Editing a minibinder against a Paenibacillus DUF1642 protein

The surface covered by the binder was a largely helical face of the target, a DUF1642 domain-containing protein from Paenibacillus. It ran from a cluster of aromatic rings, past a methionine, to a valine and an isoleucine near the target's N terminus, with charged side chains along the way.

Target sequence: MEKVKLPREVAEAIESIREAGMTDFTILGEAYKGNKDYPYSVITNYIRQNTMAFDDEEKKGFTIIMKALVIGYEVEHIPTPREKVQKLLQTYYGYHPNDETMSEIESLYNINEVSE

Starting binder, 75 residues: MSKERLSPEEKARVRSRIRETAREAAAAYKKGEVSSEFVELVFYALSPIPSEYVSDKEAAELLREMAEEFERASQ

Predicted starting complex, target first:
């Protein structure tokens, strides 16, 4: 079983609350109450986003956060613009450009305008 | 079933976090600080973790401890 993957901002919120000396139970309780204050609001919003689509209950999002707190988590890798282009080229053309070619593509199309 | 193996240190950390969370939930419930619905959700979310991440023996011990904490809080 893999560790839970969390968006960076959720992971940062958890660690900020822990650094403030709050327990994991406090994180869960404030999120359940719907605390709107940063950084708790990040976790509250994440739980809501991960609950509404599939099960009519708050259980799925809450369970994801519980597992992350107890077992640990990995930060979800957000693909860079380069990686997104490489994925498209692979998916549709079976093409794996080398780094030099990728740099030429990026230059021609300004693919790296947003740094992450 | 998961084949992921935790180191002894990781297993100890998981056990500690489960116990701490369950104890805090039970204590908060006894004080009237949280609803029974919230406590049930906490225990629901905790209950599958022991068997996935620690040995079957350790999982049985943790689940028993969680139930005992809740029983004490309900008295």
């Amino acid at each position: 079983m893999e560790k839970v993957k969390l968006p960076r901002e959720v992971a940062e919120a958890i660690e900020s609350i822990r650094e403030a000396g709050m327990t994991d139970f406090t994180i869960l309780g404030e999120a359940y109450k719907g605390n709107k204050d940063y950084p708790y609001s990040v976790i509250t919003n994440y739980i809501r986003q991960n609950t509404m689509a599939f099960d009519d209950e708050e259980k799925k999002g809450f369970t994801i956060i519980m597992k992350a707190l107890v077992i640990g988590y990995e930060v979800e890798h957000i693909p860079t613009p380069r990686e997104k282009v490489q994925k498209l080229l692979q998916t549709y053309y079976g093409y794996h450009p080398n780094d030099e070619t990728m740099s030429e593509i990026e230059s021609l199309y300004n693919i790296n305008e947003v740094s992450e | 079933m998961s084949k992921e193996r935790l180191s002894p240190e990781e297993k100890a950390r998981v056990r500690s976090r489960i116990r701490e969370t369950a104890r805090e939930a039970a204590a908060a419930y006894k004080k009237g600080e949280v609803s029974s619905e919230f406590v049930e959700l906490v225990f629901y979310a905790l209950s599958p973790i022991p068997s996935e991440y620690v040995s079957d023996k350790e999982a049985a011990e943790l689940l028993r401890e969680m139930a005992e904490e809740f029983e004490r809080a309900s008295q």

All structures and effects of edits described here were predicted by computer, not measured. Each round applied its edits to the running best, initially the starting binder.

Round 1. The binder received I18A, F38Y and Y53R. In helix 1, I18 had rested on target V70. In helix 2, F38 had sat among target F25, L28, G29, Y32 and F62, and Y53 against target M1 and I71. The predicted verdict on binding was that it worsened greatly. The variant could not be placed reliably on the target. Lost nonpolar contact, a buried hydroxyl or the new charge could each have been responsible.

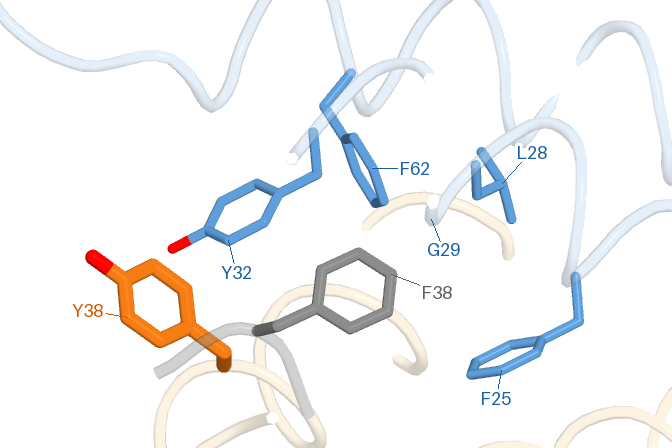
Binder edit F38Y, laid onto the earlier pose, with the old side chain gray, the new one orange and target F25, L28, G29, Y32 and F62 blue. These views use one predicted model apiece and draw its polar contacts as dashes; the description keeps to bonds found in a majority of the models.

Round 2. Y44D and I49V altered binder helix 2, where Y44 had leaned on target K59 and I49 on target K67, V70 and I71. Following these edits, the binder was predicted to bind far more weakly. Its position became uncertain. Aspartate can pair with lysine, but it may have been a poor substitute for a broad ring lying along the lysine's carbon chain.

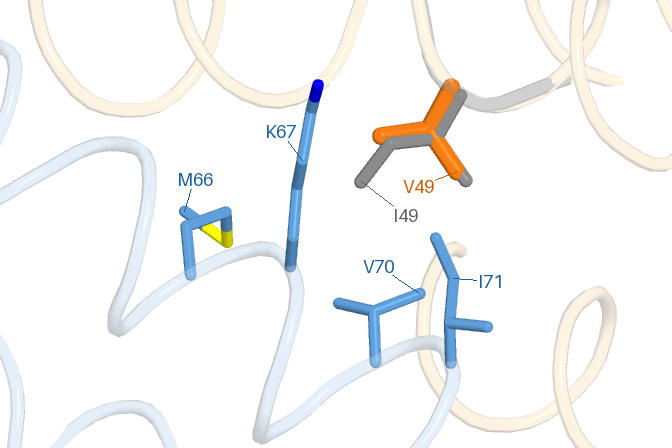
Binder edit I49V beside target M66, K67, V70 and I71.

Round 3. The edits were E4A, A28L and E52T. Binder loop residue E4 had no regular partner, A28 in helix 1 had touched target F25, and E52 in helix 2 had formed a salt bridge with target K67. In the prediction, this variant performed far worse than the running best. No dependable complex emerged. Leucine may have crowded target F25, and threonine could not supply the charge for the salt bridge.

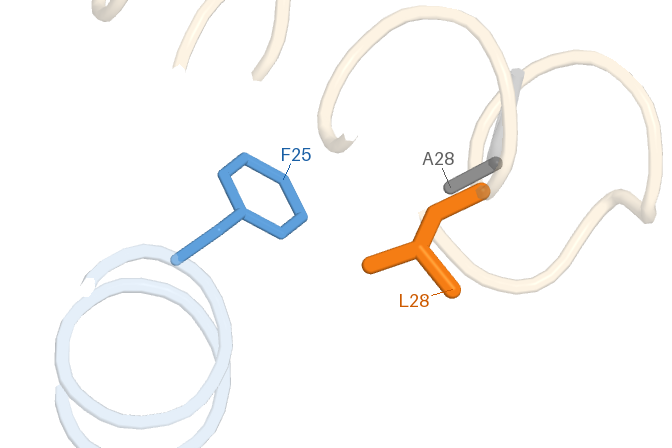
Binder edit A28L beside target F25.

Round 4. E4R, R17K and L46A came together. Binder E4 had been free, while L46 in helix 2 had met target M66. Binder R17, in helix 1, had lain on target V70 near the like-charged R18, hydrogen bonding to the backbone of target L69 and V70. There was reason to expect much weaker binding. The new contacts were unresolved, but lysine offers less reach and fewer hydrogen bonds than arginine, and alanine would probably cover less of the methionine.

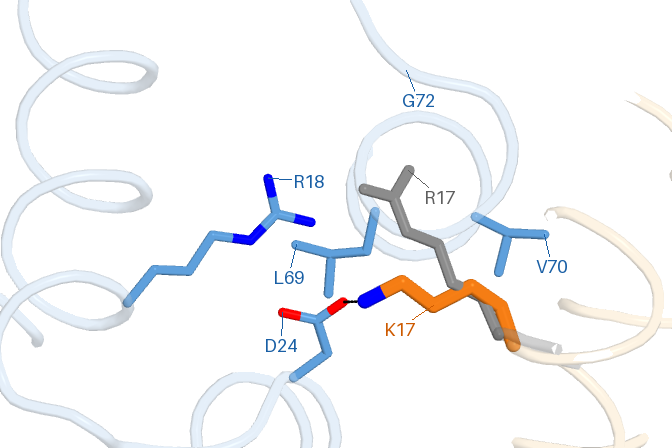
Binder edit R17K with target R18, D24, L69, V70 and G72.

Round 5. The binder took E10Q, F38Y and L41F. E10 in helix 1 had made no lasting contact, F38 had occupied the target's aromatic cluster, and L41 in helix 2 had touched target Y32, K59 and F62. In modelled binding, the advantage went to the running best by a wide margin. The variant found no convincing placement. Enlarging two neighbors that shared target Y32 and F62 may have overfilled the site.

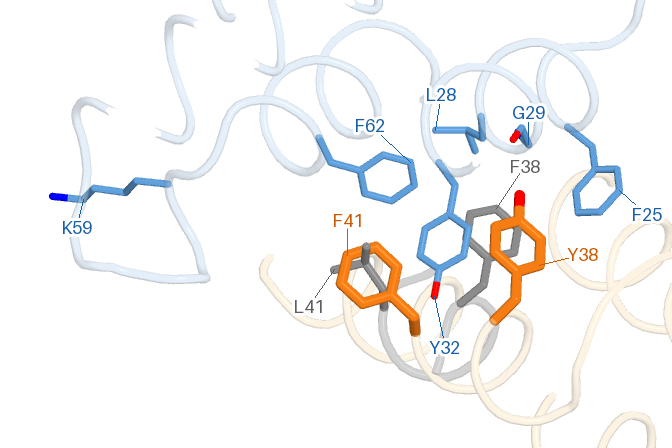
Binder edits F38Y and L41F among target F25, L28, G29, Y32, K59 and F62.

Round 6. The edits were V14T, A25S and F38D. In binder helix 1, V14 had grazed target V70 and I71 and A25 had lain against target F25, while F38 had filled the aromatic cluster. Computed binding worsened sharply. The arrangement of the two chains was unclear. All three edits added polarity to nonpolar contacts, and placing a carboxylate among rings was plausibly the most costly.

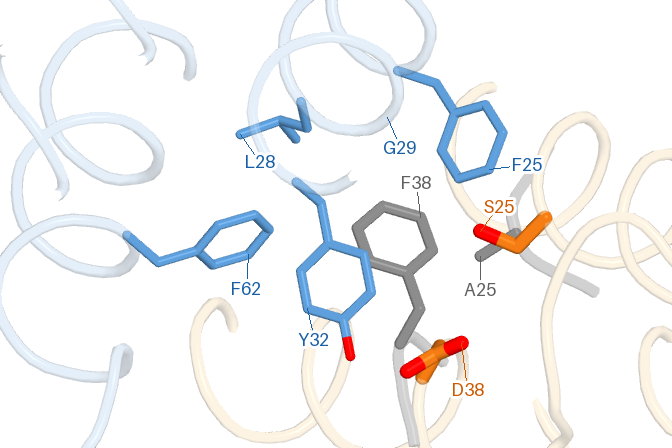
Binder edits F38D and A25S, laid onto the earlier pose, with target F25, L28, G29, Y32 and F62.

Round 7. E10D changed a binder residue outside the interface, and F38V replaced the ring that had reached target F25, L28, G29, Y32 and F62. After these edits, the binder was expected to hold the target far more weakly. V38 retained only target F25 and Y32. Binder V42 and A45 also lost target F62, and R17 lost its hydrogen bond to target V70. Binder T21 and V42 picked up target F25, and E4 bonded to the backbone of target M1. Valine was probably too short to fill the cluster, although E10D was not tested separately.

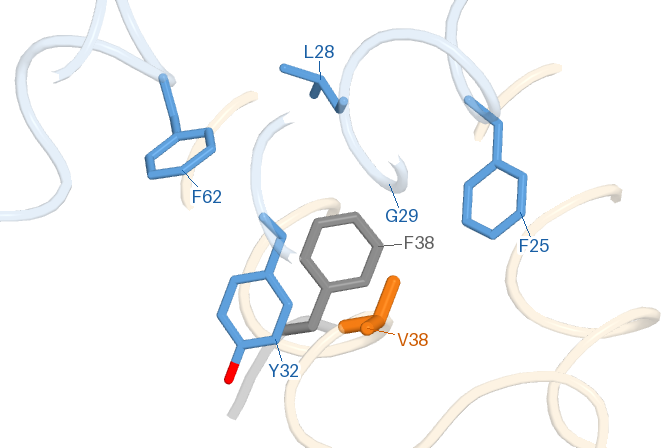
Binder edit F38V with target F25, L28, G29, Y32 and F62.

Round 8. K3W, A28L and Y53T were combined. Binder loop residue K3 had brushed target M1, A28 had faced target F25, and Y53 had covered target M1 and I71. Against the target, the modelled variant fared far worse than the running best. It gave no trustworthy contacts to inspect. Crowding at position 28 was again possible, as was the loss of the ring at 53.

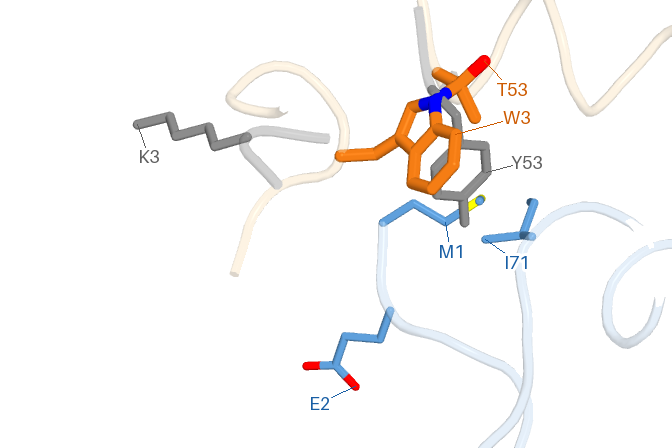
Binder edits Y53T and K3W near target M1, E2 and I71.

Round 9. The edits were R17K and L41P. Binder R17 had bonded to the backbone of target L69 and V70, and L41 had nestled against target Y32, K59 and F62. The prediction gave reason to expect far weaker binding. No clear binding mode remained. Proline lacks a backbone amide hydrogen and may have distorted helix 2, adding to any cost of the lysine.

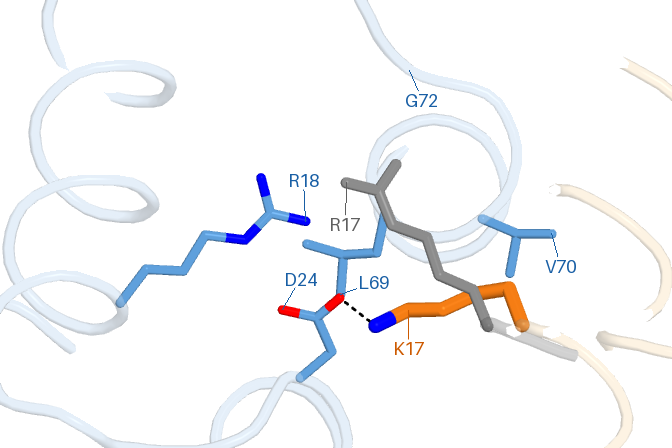
Binder edit R17K near target R18, D24, L69, V70 and G72.

Round 10. R17Q and A25G both fell in binder helix 1, where R17 had held the target backbone at L69 and V70 and A25 had touched target F25. Between variant and running best, predicted binding strongly favored the running best. The variant's placement was unreliable. Glutamine is shorter than arginine and uncharged, while glycine removes a methyl group and tends to loosen helices, so either could have mattered.

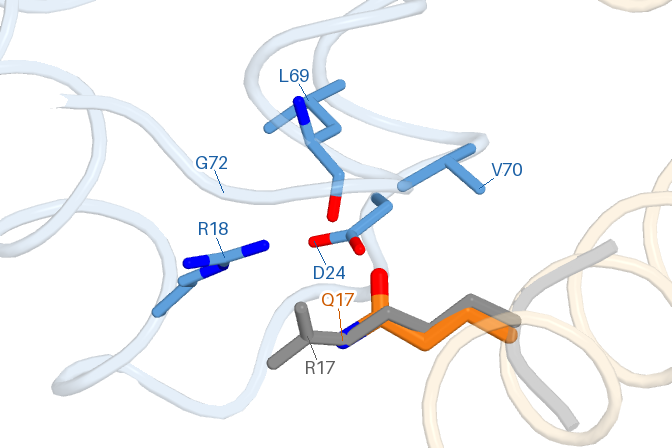
Binder edit R17Q with target R18, D24, L69, V70 and G72.

Round 11. The binder received S2T, E4K and A25E. In its opening loop, S2 had skimmed target M1 and E4 had been unengaged, whereas A25 had sat against target F25. The computed verdict was much poorer binding. The complex was poorly defined. A larger, charged side chain facing the target's ring seemed the likeliest cause, though the loop edits could not be excluded.

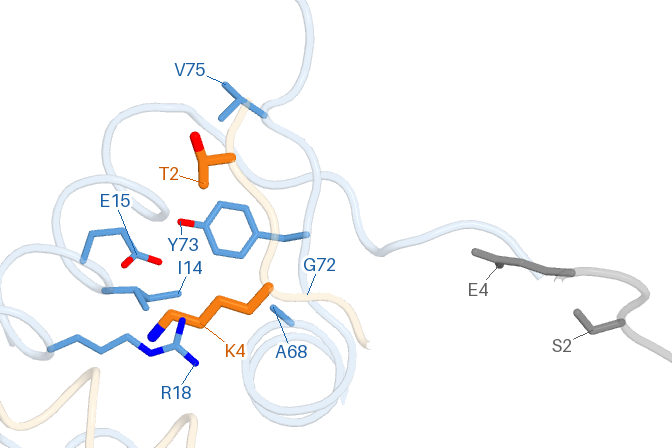
Binder edits E4K and S2T, laid onto the earlier pose, with target residues including I14, E15, R18 and Y73.

Round 12. The edits were E4G, T21I and P48T. Binder T21 in helix 1 had rested on target M66, while neither E4 in the loop nor P48 in helix 2 had a consistent partner. Following these edits, the binder was predicted to bind more strongly. I21 reached target L28 as well as M66, T48 met target T63, and G4 stayed free. Isoleucine plausibly suited this greasy patch better than threonine, and removing proline may have steadied the helix, but the credit could not be divided. All three edits entered the running best.

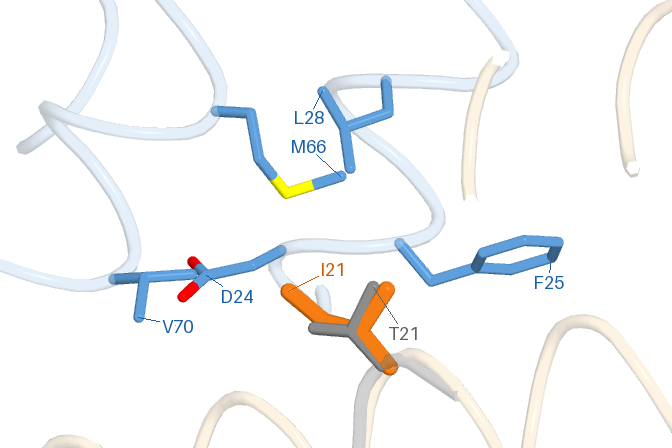
Binder edit T21I with target D24, F25, L28, M66 and V70.

Round 13. S2N, V39A and I49V were applied. Binder S2 had lightly touched target M1, V39 in helix 2 had been outside the interface, and I49 had pressed on target K67, V70 and I71. The variant was predicted to perform about on par with the running best, and it was not kept. N2 and V49 preserved the old contacts and A39 made none, while binder I21 lost target L28. This tolerance of valine pointed to Y44D as the trouble in round 2, although the surrounding sequence now differed.

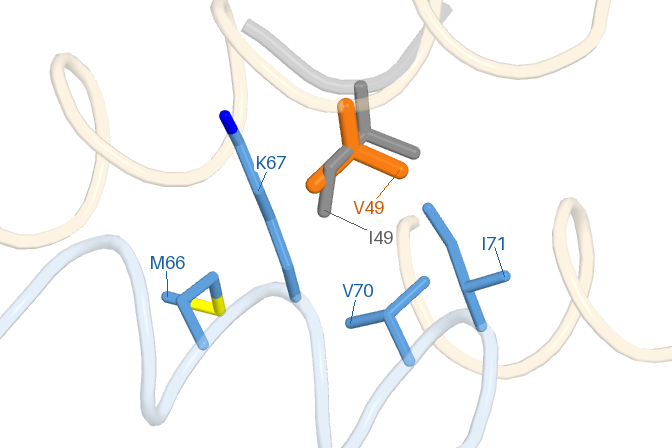
Binder edit I49V with target M66, K67, V70 and I71.

Round 14. R5G and R15I removed arginines from the binder's loop and helix 1, neither of which had durably engaged the target. Binding was expected to be neither appreciably stronger nor weaker. The new residues also stayed clear of the target, which probably explained the tie. The running best was unchanged.

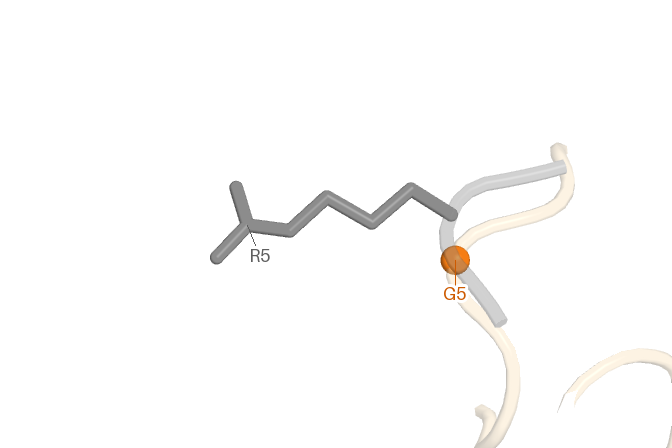
Binder edit R5G, with no target residue near enough to draw.

Round 15. R5G was paired with P50A in binder helix 2. Neither old residue had made a stable target contact. In predicted binding, the advantage went to the variant. G5 grazed target M1 and A50 remained outside the interface. Elsewhere, binder V14 settled onto target I71 and R17 gained a salt bridge with target D24, while R17 lost its hydrogen bond to target V70 and I21 lost target L28. Since R5G had been part of a tie, P50A was the likelier contributor, perhaps through a more regular helix, but its own contacts offered no explanation. Both edits were carried forward.

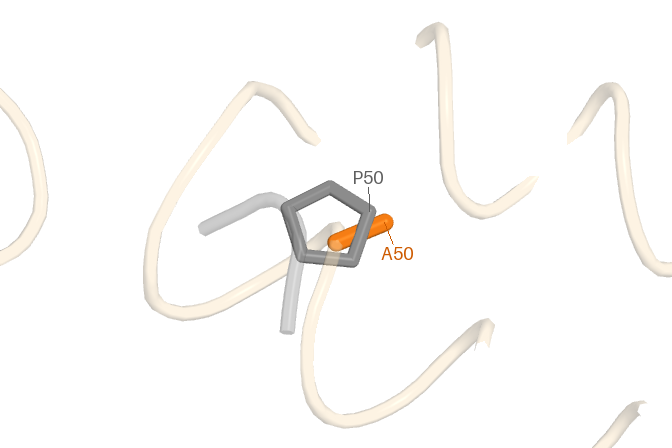
Binder edit P50A, with no target residue within drawing range.

Round 16. The edits were L6Y, E37K and L46W. Binder loop residue L6 had lain on target M1. In helix 2, E37 had brushed target Y32 and L46 had rested on target M66. The predicted verdict was that binding worsened. Y6 only skimmed target M1 and I71, W46 did likewise with target M66 and V70, and K37 remained marginal. Binder R17 traded its salt bridge for the earlier bond to target V70, I21 exchanged target M66 for L28, and I49 lost target V70. The bulky rings may have pried apart a close fit. None of these edits was kept.

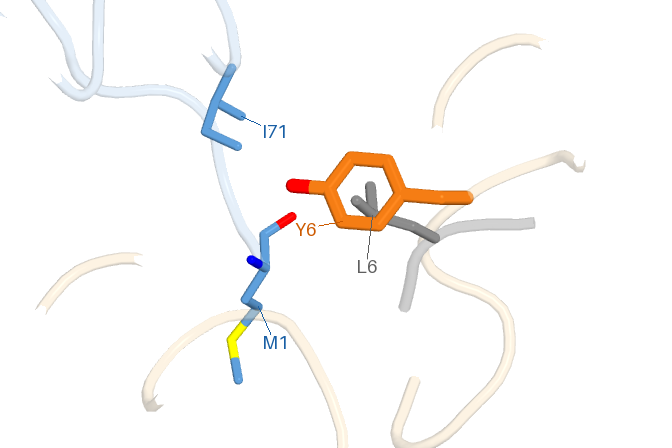
Binder edit L6Y beside target M1 and I71.

The best design overall came from round 15. It carried E4G, R5G, T21I, P48T and P50A, and was predicted to bind far better than the start, with a confidently modelled interface.

Final binder: MSKGGLSPEEKARVRSRIREIAREAAAAYKKGEVSSEFVELVFYALSTIASEYVSDKEAAELLREMAEEFERASQ

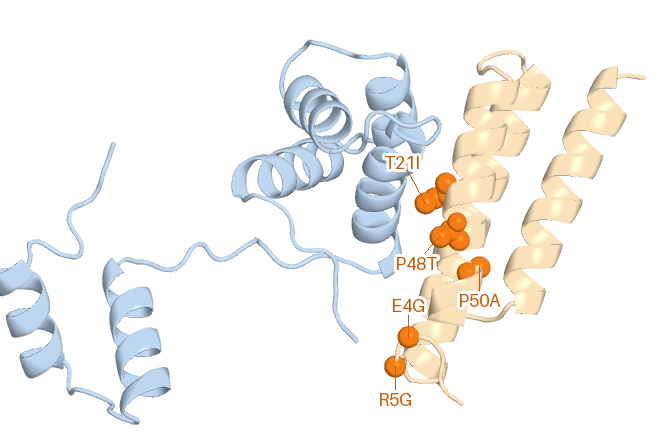
The final complex, with the target pale blue, the binder pale orange and the side chains changed from the start as orange spheres.

The predictions favored a closely fitted nonpolar face on two binder helices. At the target's aromatic cluster, they favored phenylalanine at binder position 38, supported by L41 and V42, with small alanines at 25 and 28 against target F25. Around target M66, they favored the aliphatic binder residues I21, A45, L46 and I49, with valine tolerated at 49. Binder L6, V14 and Y53 covered the patch formed by target M1 and I71. At the edges, the favored design kept binder R17 for target D24 and the L69 backbone, and binder E52 for target K67.

Because edits always came in groups, the lessons for single positions remained inferences. Both predicted gains included replacing a proline in helix 2. The predictions went against variants that replaced binder F38, R17, E52 or Y53, changed the alanines facing target F25, put aspartate at 44, put proline or phenylalanine at 41, or made L46 much smaller or much larger.